Biochemist: The target is a bacterial TetR/AcrR family transcriptional regulator: MLEQGYAAVSTRKVAARAGANPALVYYYFGTMDELFLAVFRRGAEANLERLRRAAASEQPLHAVWEVSSEPLNTALTMEFMALANHREAIRAELSSYTARFRQIQTETLERALTANSVDRDTCPPTLMTMVMGGLAHILAMDGALGLTADHAQVRAHIDAFLQRWENPQAPGDGSPLADGTADPASP

The starting minibinder is: SRKKDLGGEEAAADEALKARLKQLHAMQKRLVKFFVMQYGIDGTDDYKELEKMRKEIEEEPDEIDADEYQALVEKQQKFLEAVVEKTLDENA

Structure prediction before any mutation:
Amino acid sequence: MLEQGYAAVSTRKVAARAGANPALVYYYFGTMDELFLAVFRRGAEANLERLRRAAASEQPLHAVWEVSSEPLNTALTMEFMALANHREAIRAELSSYTARFRQIQTETLERALTANSVDRDTCPPTLMTMVMGGLAHILAMDGALGLTADHAQVRAHIDAFLQRWENPQAPGDGSPLADGTADPASP
Amino acid sequence: SRKKDLGGEEAAADEALKARLKQLHAMQKRLVKFFVMQYGIDGTDDYKELEKMRKEIEEEPDEIDADEYQALVEKQQKFLEAVVEKTLDENA
């Protein structure tokens, strides 16, 4: 039987609840941060492995674009960017992942441009890496909003653009963007 | 100044606790969403149980007291910890 008056019991109960329960909730937030970090590191390792394999494939620019734009990567970066604004440990891990991912993308693009004698001044690898990464995330954000009507067409244009860089000598690459079938020997 | 109604202080403390627990639950949902995207768990028994717990937590949070709400969120927290450990160990 509680032997304290109503007021004393209520005051003590309120104080105990406020102090103990907020401390327990803070403990769970710390546990959640550890869980997010563990899951992030494992997902990041898996995505970087997929990216390295894509970079070593027969069509590396196309394959690297696919890894960059797939939900496995865009969900990882989008969800953790939102967390990173308020959590320094998550920010550090996301920054490290992003830098490593971009390094592989840029090196892959540099190799493809060199192998196909593409002028680097016309197509700076760092700029293109950032453009393609940004586009990948815009497509993911559009998808989350249900704005997907043009996505198949946009992806087709991206594929055609990357094909020109990976296979610049390929016959039948008469771009749908440029219906320039002008015969160079005939006016 | 008048002595404050101690019931009002208890209600304010309960609302503050629920608000923090709702923030924790939001984090639980974010982690589950990430698990679906990264590991494809949305067809598993673990995912079905996580969704059952989420529905219980969200079904009438203002109709139960803070202790009951905390118990639901803690139940999901412990289960989610176990699912993460299992998933990460499977990659070892």

Structural biologist: All structures and binding changes here are computed rather than measured, reflecting how a structure prediction model rates each variant's interface.

Biochemist: The first step is L21G with L24K, in binder helix 1. What happens?

Structural biologist: Binder L21 rests on target V25, and binder L24 on target Y28 and F29. Predicted affinity decreases sharply, and the binder has no reliable placement. Removing one greasy side chain and charging another probably spoils a hydrophobic patch, though their effects can't be separated.

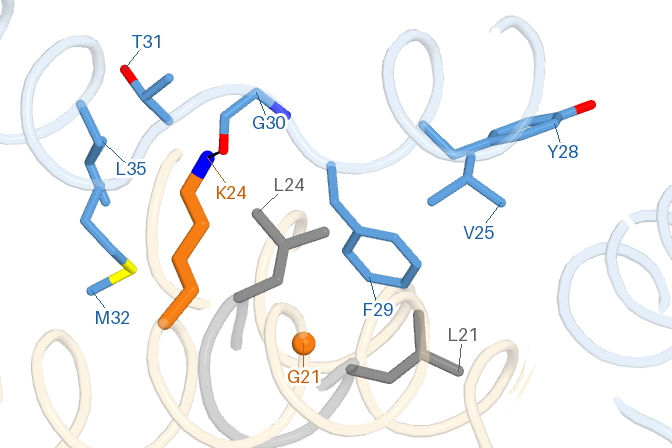
L21G and L24K near target V25, Y28 and F29, with old side chains gray, new ones orange and target residues blue. The close-ups each come from a single predicted structure, whose polar contacts are dashed; only those that persist from model to model count as bonds in the text.

Biochemist: What about E81Q with L88E, in helix 3?

Structural biologist: E81 lies against target T31 and L35, while L88 touches target A38 and R42 and makes a backbone hydrogen bond to the latter. There is a large decrease in predicted affinity. E88 forms a salt bridge with R42 but leaves A38, Q81 only grazes L35, and nearby contacts rearrange. The charge pair apparently can't replace the lost packing.

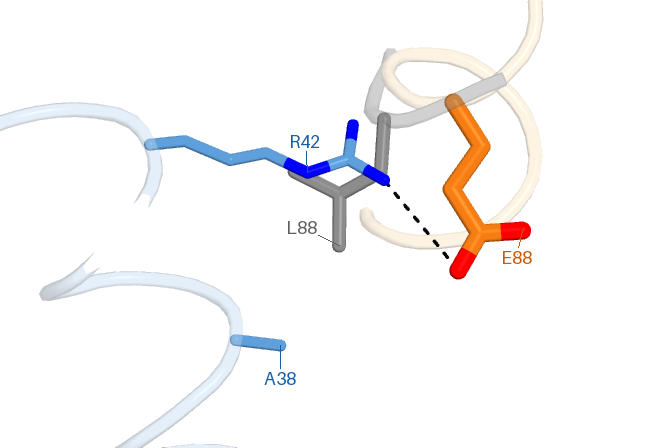
L88E beside target A38 and R42.

Biochemist: And Q70F alone?

Structural biologist: Q70, in helix 3, just brushes target N21 and L24. Predicted affinity falls steeply. No dependable pose emerges, so the contacts offer no explanation.

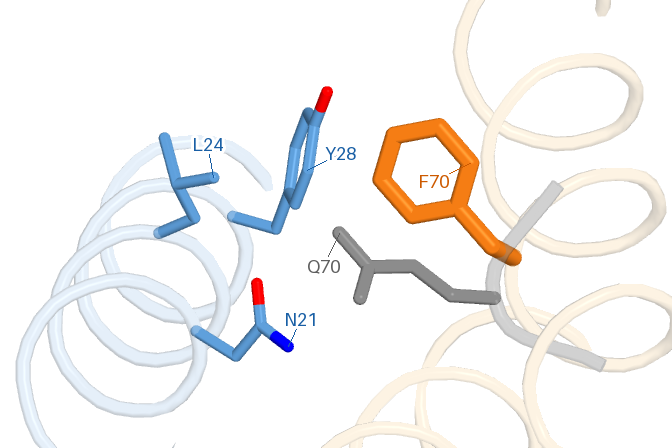
Q70F laid onto the baseline pose, near target N21, L24 and Y28.

Biochemist: How does M37D fare with L88E?

Structural biologist: M37, in helix 1, meets target P71 and A75, and L88 sits on target A38 and R42. Predicted affinity decreases greatly, leaving the binding mode uncertain. Both mutations put a carboxylate where a nonpolar side chain packed, which is plausibly costly.

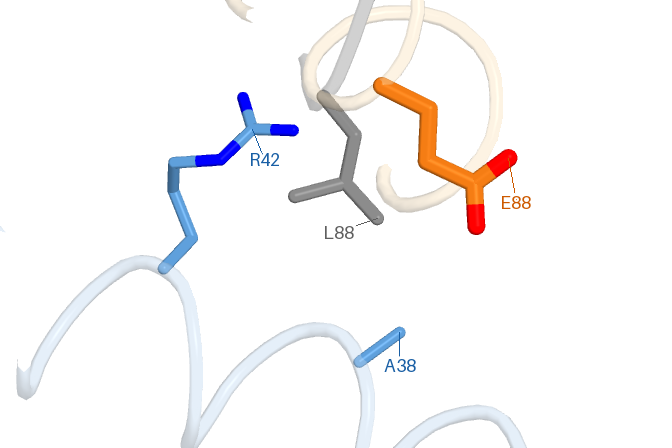
L88E laid onto the baseline pose, beside target A38 and R42.

Biochemist: Next comes R20F with E81S.

Structural biologist: R20, in helix 1, touches and hydrogen bonds to target Y26, and E81 contacts target T31 and L35. Predicted affinity decreases. F20 spreads over target V14, V25, Y28 and F29, while S81 keeps only L35. The added aromatic packing may not repay the losses at Y26 and T31.

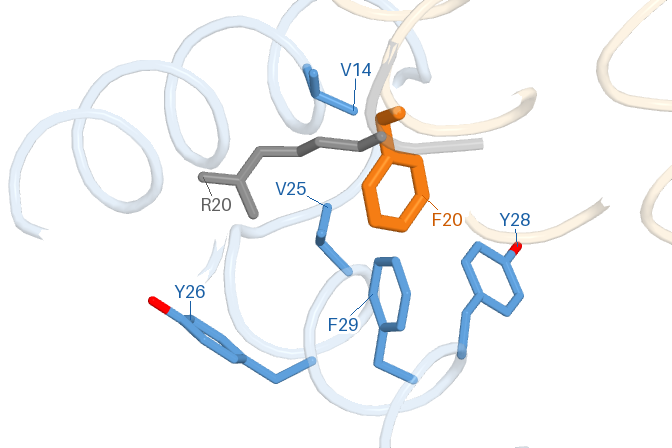
R20F among target V14, V25, Y26, Y28 and F29.

Biochemist: What does E81D do by itself?

Structural biologist: It shortens the side chain lying on target T31 and L35 by one methylene. Predicted affinity drops a long way. D81 hardly reaches L35, the pose shifts, and binder L88 loses target A38. Since the charge is unchanged, glutamate's reach or its greater helix propensity probably matters.

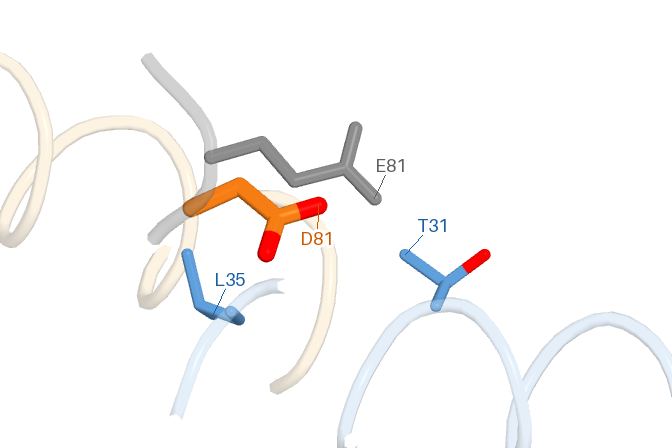
E81D beside target T31 and L35.

Biochemist: And L21A together with E74D?

Structural biologist: L21 contacts target V25, while E74, in helix 3, leans on target Y28 and hydrogen bonds to it. This pair decreases predicted affinity. D74 preserves both interactions, but A21 has no consistent partner, making the missing leucine the likelier cause.

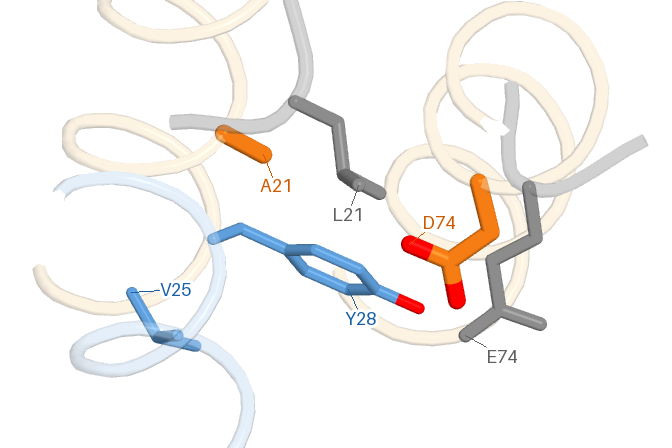
L21A and E74D with target V25 and Y28.

Biochemist: What follows from Q28H with D67E?

Structural biologist: Binder Q28, in helix 1, skims target M32, and D67, in helix 3, forms a salt bridge with target R17. Predicted affinity is about the same, so the starting design remains the baseline. H28 settles on M32 and E67 moves to target G19, while binder D14 also loses its salt bridge to R17. Gains and losses may cancel.

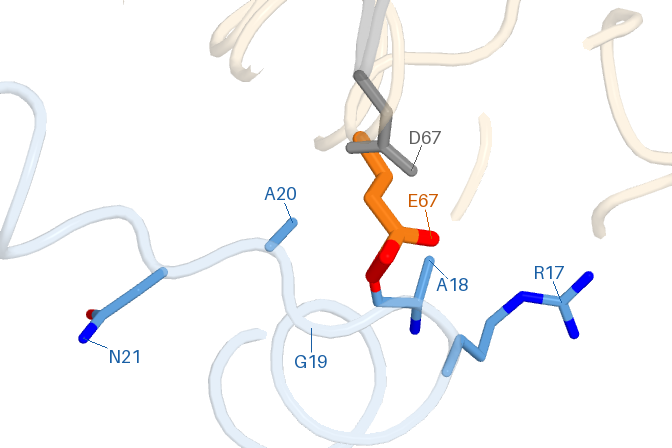
D67E near target R17, G19 and N21.

Biochemist: How about L80V?

Structural biologist: Binder L80, in helix 3, has no persistent target contact. Predicted affinity holds steady. Valine makes only glancing contact with target L35, so this swap between nonpolar residues probably alters little.

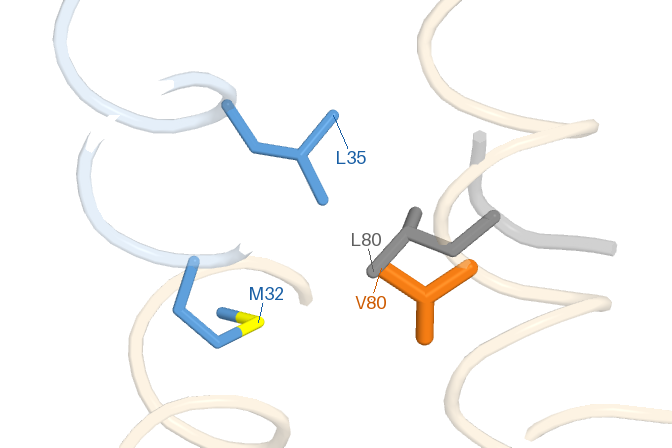
L80V near target M32 and L35.

Biochemist: What does M27L do?

Structural biologist: M27, in helix 1, sits against target F29 and F36. Predicted affinity increases, and this becomes the baseline. Leucine keeps both rings and adds target M32. Elsewhere, binder Q28 gains target M32 and binder F34 gains target E79, while binder L31 loses target V39. A branched, less flexible side chain may fit this hydrophobic patch more snugly.

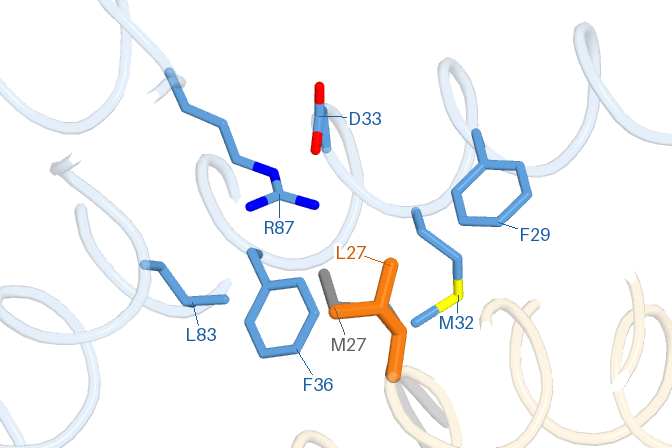
M27L among target F29, M32 and F36.

Biochemist: On that baseline, what about R20K with E74D?

Structural biologist: Here R20 touches target V25, and E74 touches target Y28. There is little change in predicted affinity, and neither mutation is kept. K20 lies on target Y26 and F29, D74 touches and hydrogen bonds to Y28, and binder L27 loses target M32. Both positions seem to tolerate these charge-preserving swaps.

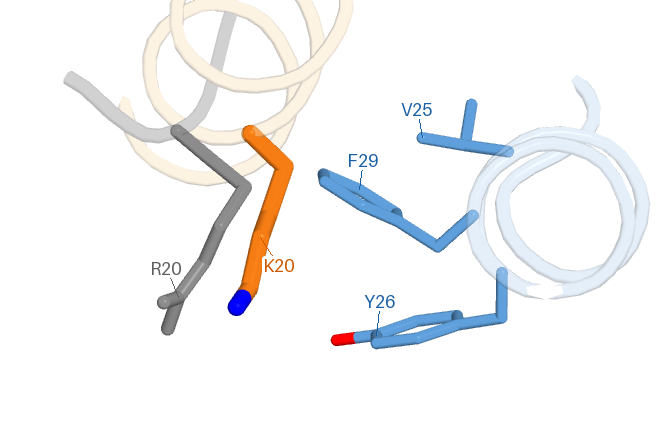
R20K near target V25, Y26 and F29.

Biochemist: The next step pairs L31K with L80G.

Structural biologist: L31, in helix 1, nestles among target M32, L35 and F36, and L80 now touches M32 too. Predicted affinity decreases severely, with no trustworthy pose. Burying lysine among nonpolar residues is probably expensive, and glycine may also destabilize helix 3.

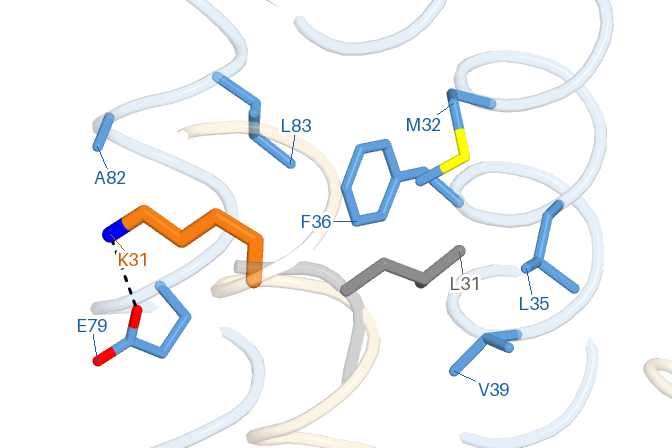
L31K among target M32, L35, F36 and V39.

Biochemist: And L27I with M37Y?

Structural biologist: L27 contacts target F29, M32 and F36, and M37 contacts target A75. Predicted affinity goes down. Both replacements keep those partners, so the contacts don't explain it. Side chain shape could matter at either site.

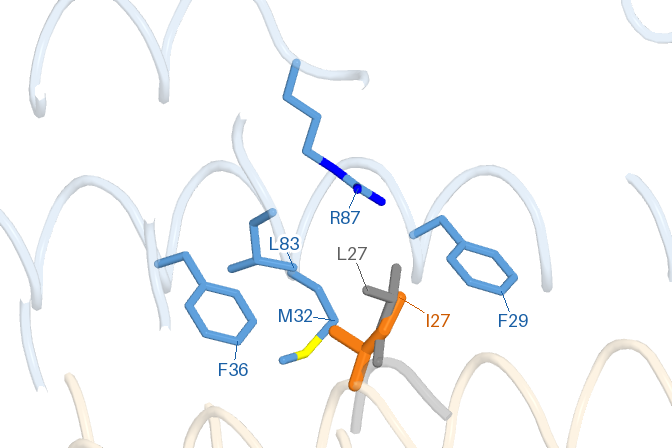
L27I among target F29, M32 and F36.

Biochemist: What happens with D67E alone?

Structural biologist: In this baseline, D67 has no stable partner on the target. Predicted affinity is essentially unchanged, so the mutation isn't carried forward. The longer glutamate reaches target G19, a contact that seems worth little by itself.

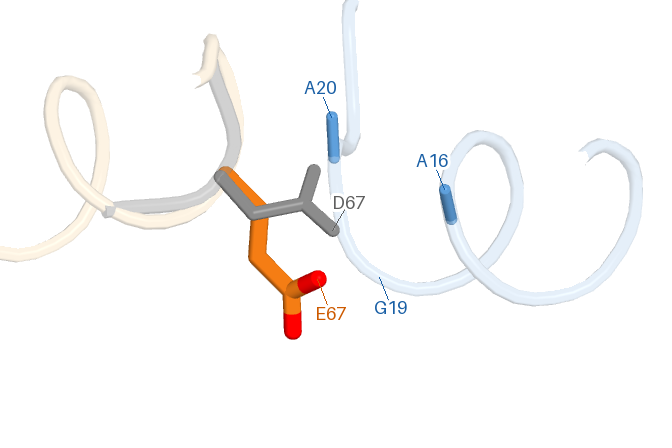
D67E near target A16, G19 and A20, with the old binder laid onto the new pose.

Biochemist: What about Q70W?

Structural biologist: Q70 still sits at the fringe of target N21 and L24. Predicted affinity stays about level, and the baseline stands. Tryptophan lies against target L24 and V25, and binder L31 regains target V39, but the extra packing brings no evident benefit.

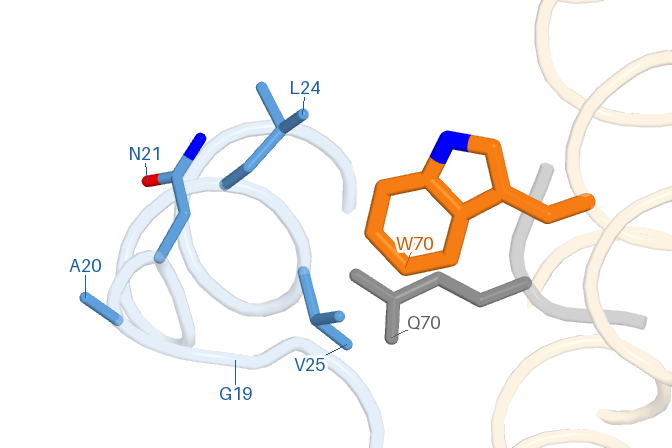
Q70W near target N21, L24 and V25.

Biochemist: And Q70L?

Structural biologist: It replaces the same glutamine, lightly touching target N21 and L24. The result is a large decrease in predicted affinity. Leucine contacts target Y28 instead. With phenylalanine also harmful on the earlier baseline but tryptophan tolerated, neither size nor hydrophobicity alone explains this position.

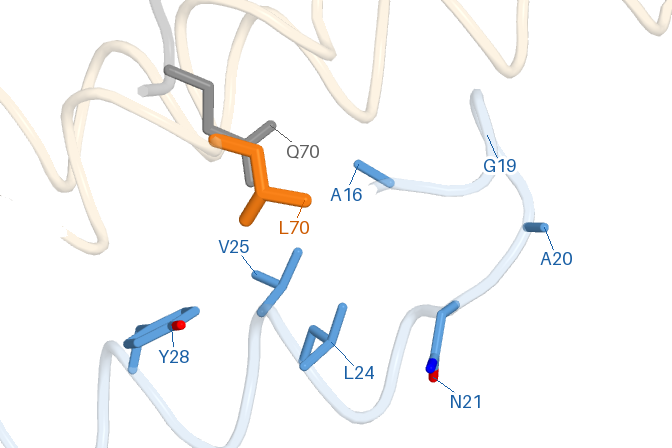
Q70L near target N21, L24 and Y28.

Biochemist: How does F34I do with D67E?

Structural biologist: F34, in helix 1, touches target V39, L76, E79 and F80, while D67 lacks a regular partner. Predicted affinity increases, and both mutations enter the baseline. I34 contacts target F36, E79 and F80, and E67 reaches target G19. Binder K33 takes over from R30 in the salt bridge to target E79, binder L27 gains target R87, and binder E81 loses target L35. D67E alone was neutral, which points to isoleucine, perhaps because a smaller residue lets the helix reseat, though the two could cooperate.

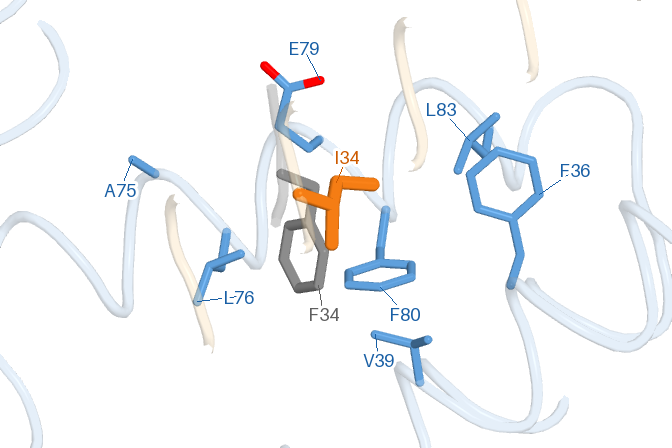
F34I among target F36, V39, L76, E79 and F80.

Biochemist: And L17F with I34M?

Structural biologist: L17, in helix 1, rests on target A20 and P22, and I34 on target F36, E79 and F80. Predicted affinity decreases, so neither is kept. F17 adds target N21 and V25, and M34 retains isoleucine's partners, but binder Q38 loses its hydrogen bond to the backbone of target V39. That loss or methionine's flexibility might contribute, though neither mutation is isolated.

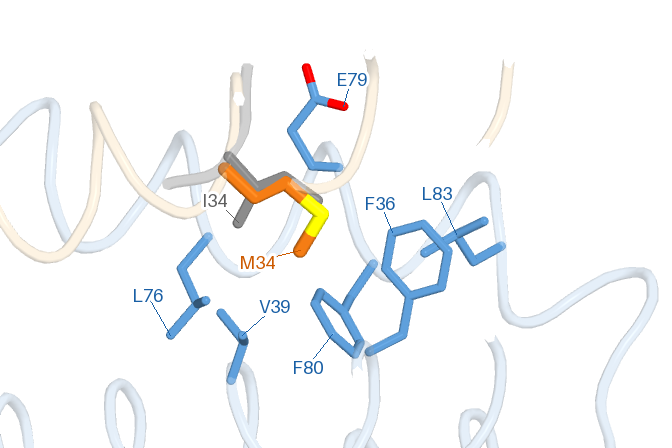
I34M among target F36, V39, E79 and F80.

Biochemist: Which design is best overall?

Structural biologist: The one carrying M27L, F34I and D67E, with a confidently modelled interface and predicted affinity far above the start: SRKKDLGGEEAAADEALKARLKQLHALQKRLVKIFVMQYGIDGTDDYKELEKMRKEIEEEPDEIDAEEYQALVEKQQKFLEAVVEKTLDENA

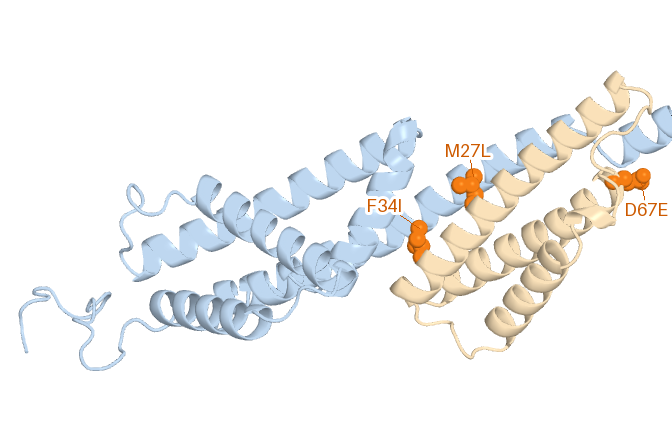
The whole final complex, with the target pale blue, the binder pale orange and the side chains changed by M27L, F34I and D67E as orange spheres.

Biochemist: So what does this target want from a binder?

Structural biologist: The predictions favor a nonpolar face on helix 1. Binder L21 and L24 cover target V25, Y28 and F29, while binder L27, L31 and I34 cover the patch around target M32, F36 and F80. Medium aliphatic side chains do well here, particularly leucine at 27 and isoleucine at 34. Alongside them, binder K33 pairs with target E79, and binder Q38 hydrogen bonds to the target backbone.

On helix 3, they favor a full-length glutamate at 81 against target T31, and leucine at 88 against target A38 and R42. Either acidic residue seems acceptable at binder positions 67 and 74, and glutamine or tropanophan-sized bulk in the form of tryptophan at 70.

They disfavor aspartate at 81, leucine or phenylalanine at 70, and variants that trim L21 or put charges at 24, 31, 37 or 88, although the evidence on trimming and charge comes from paired mutations. Larger aromatic residues often add contacts, yet no variant introducing one increases predicted affinity.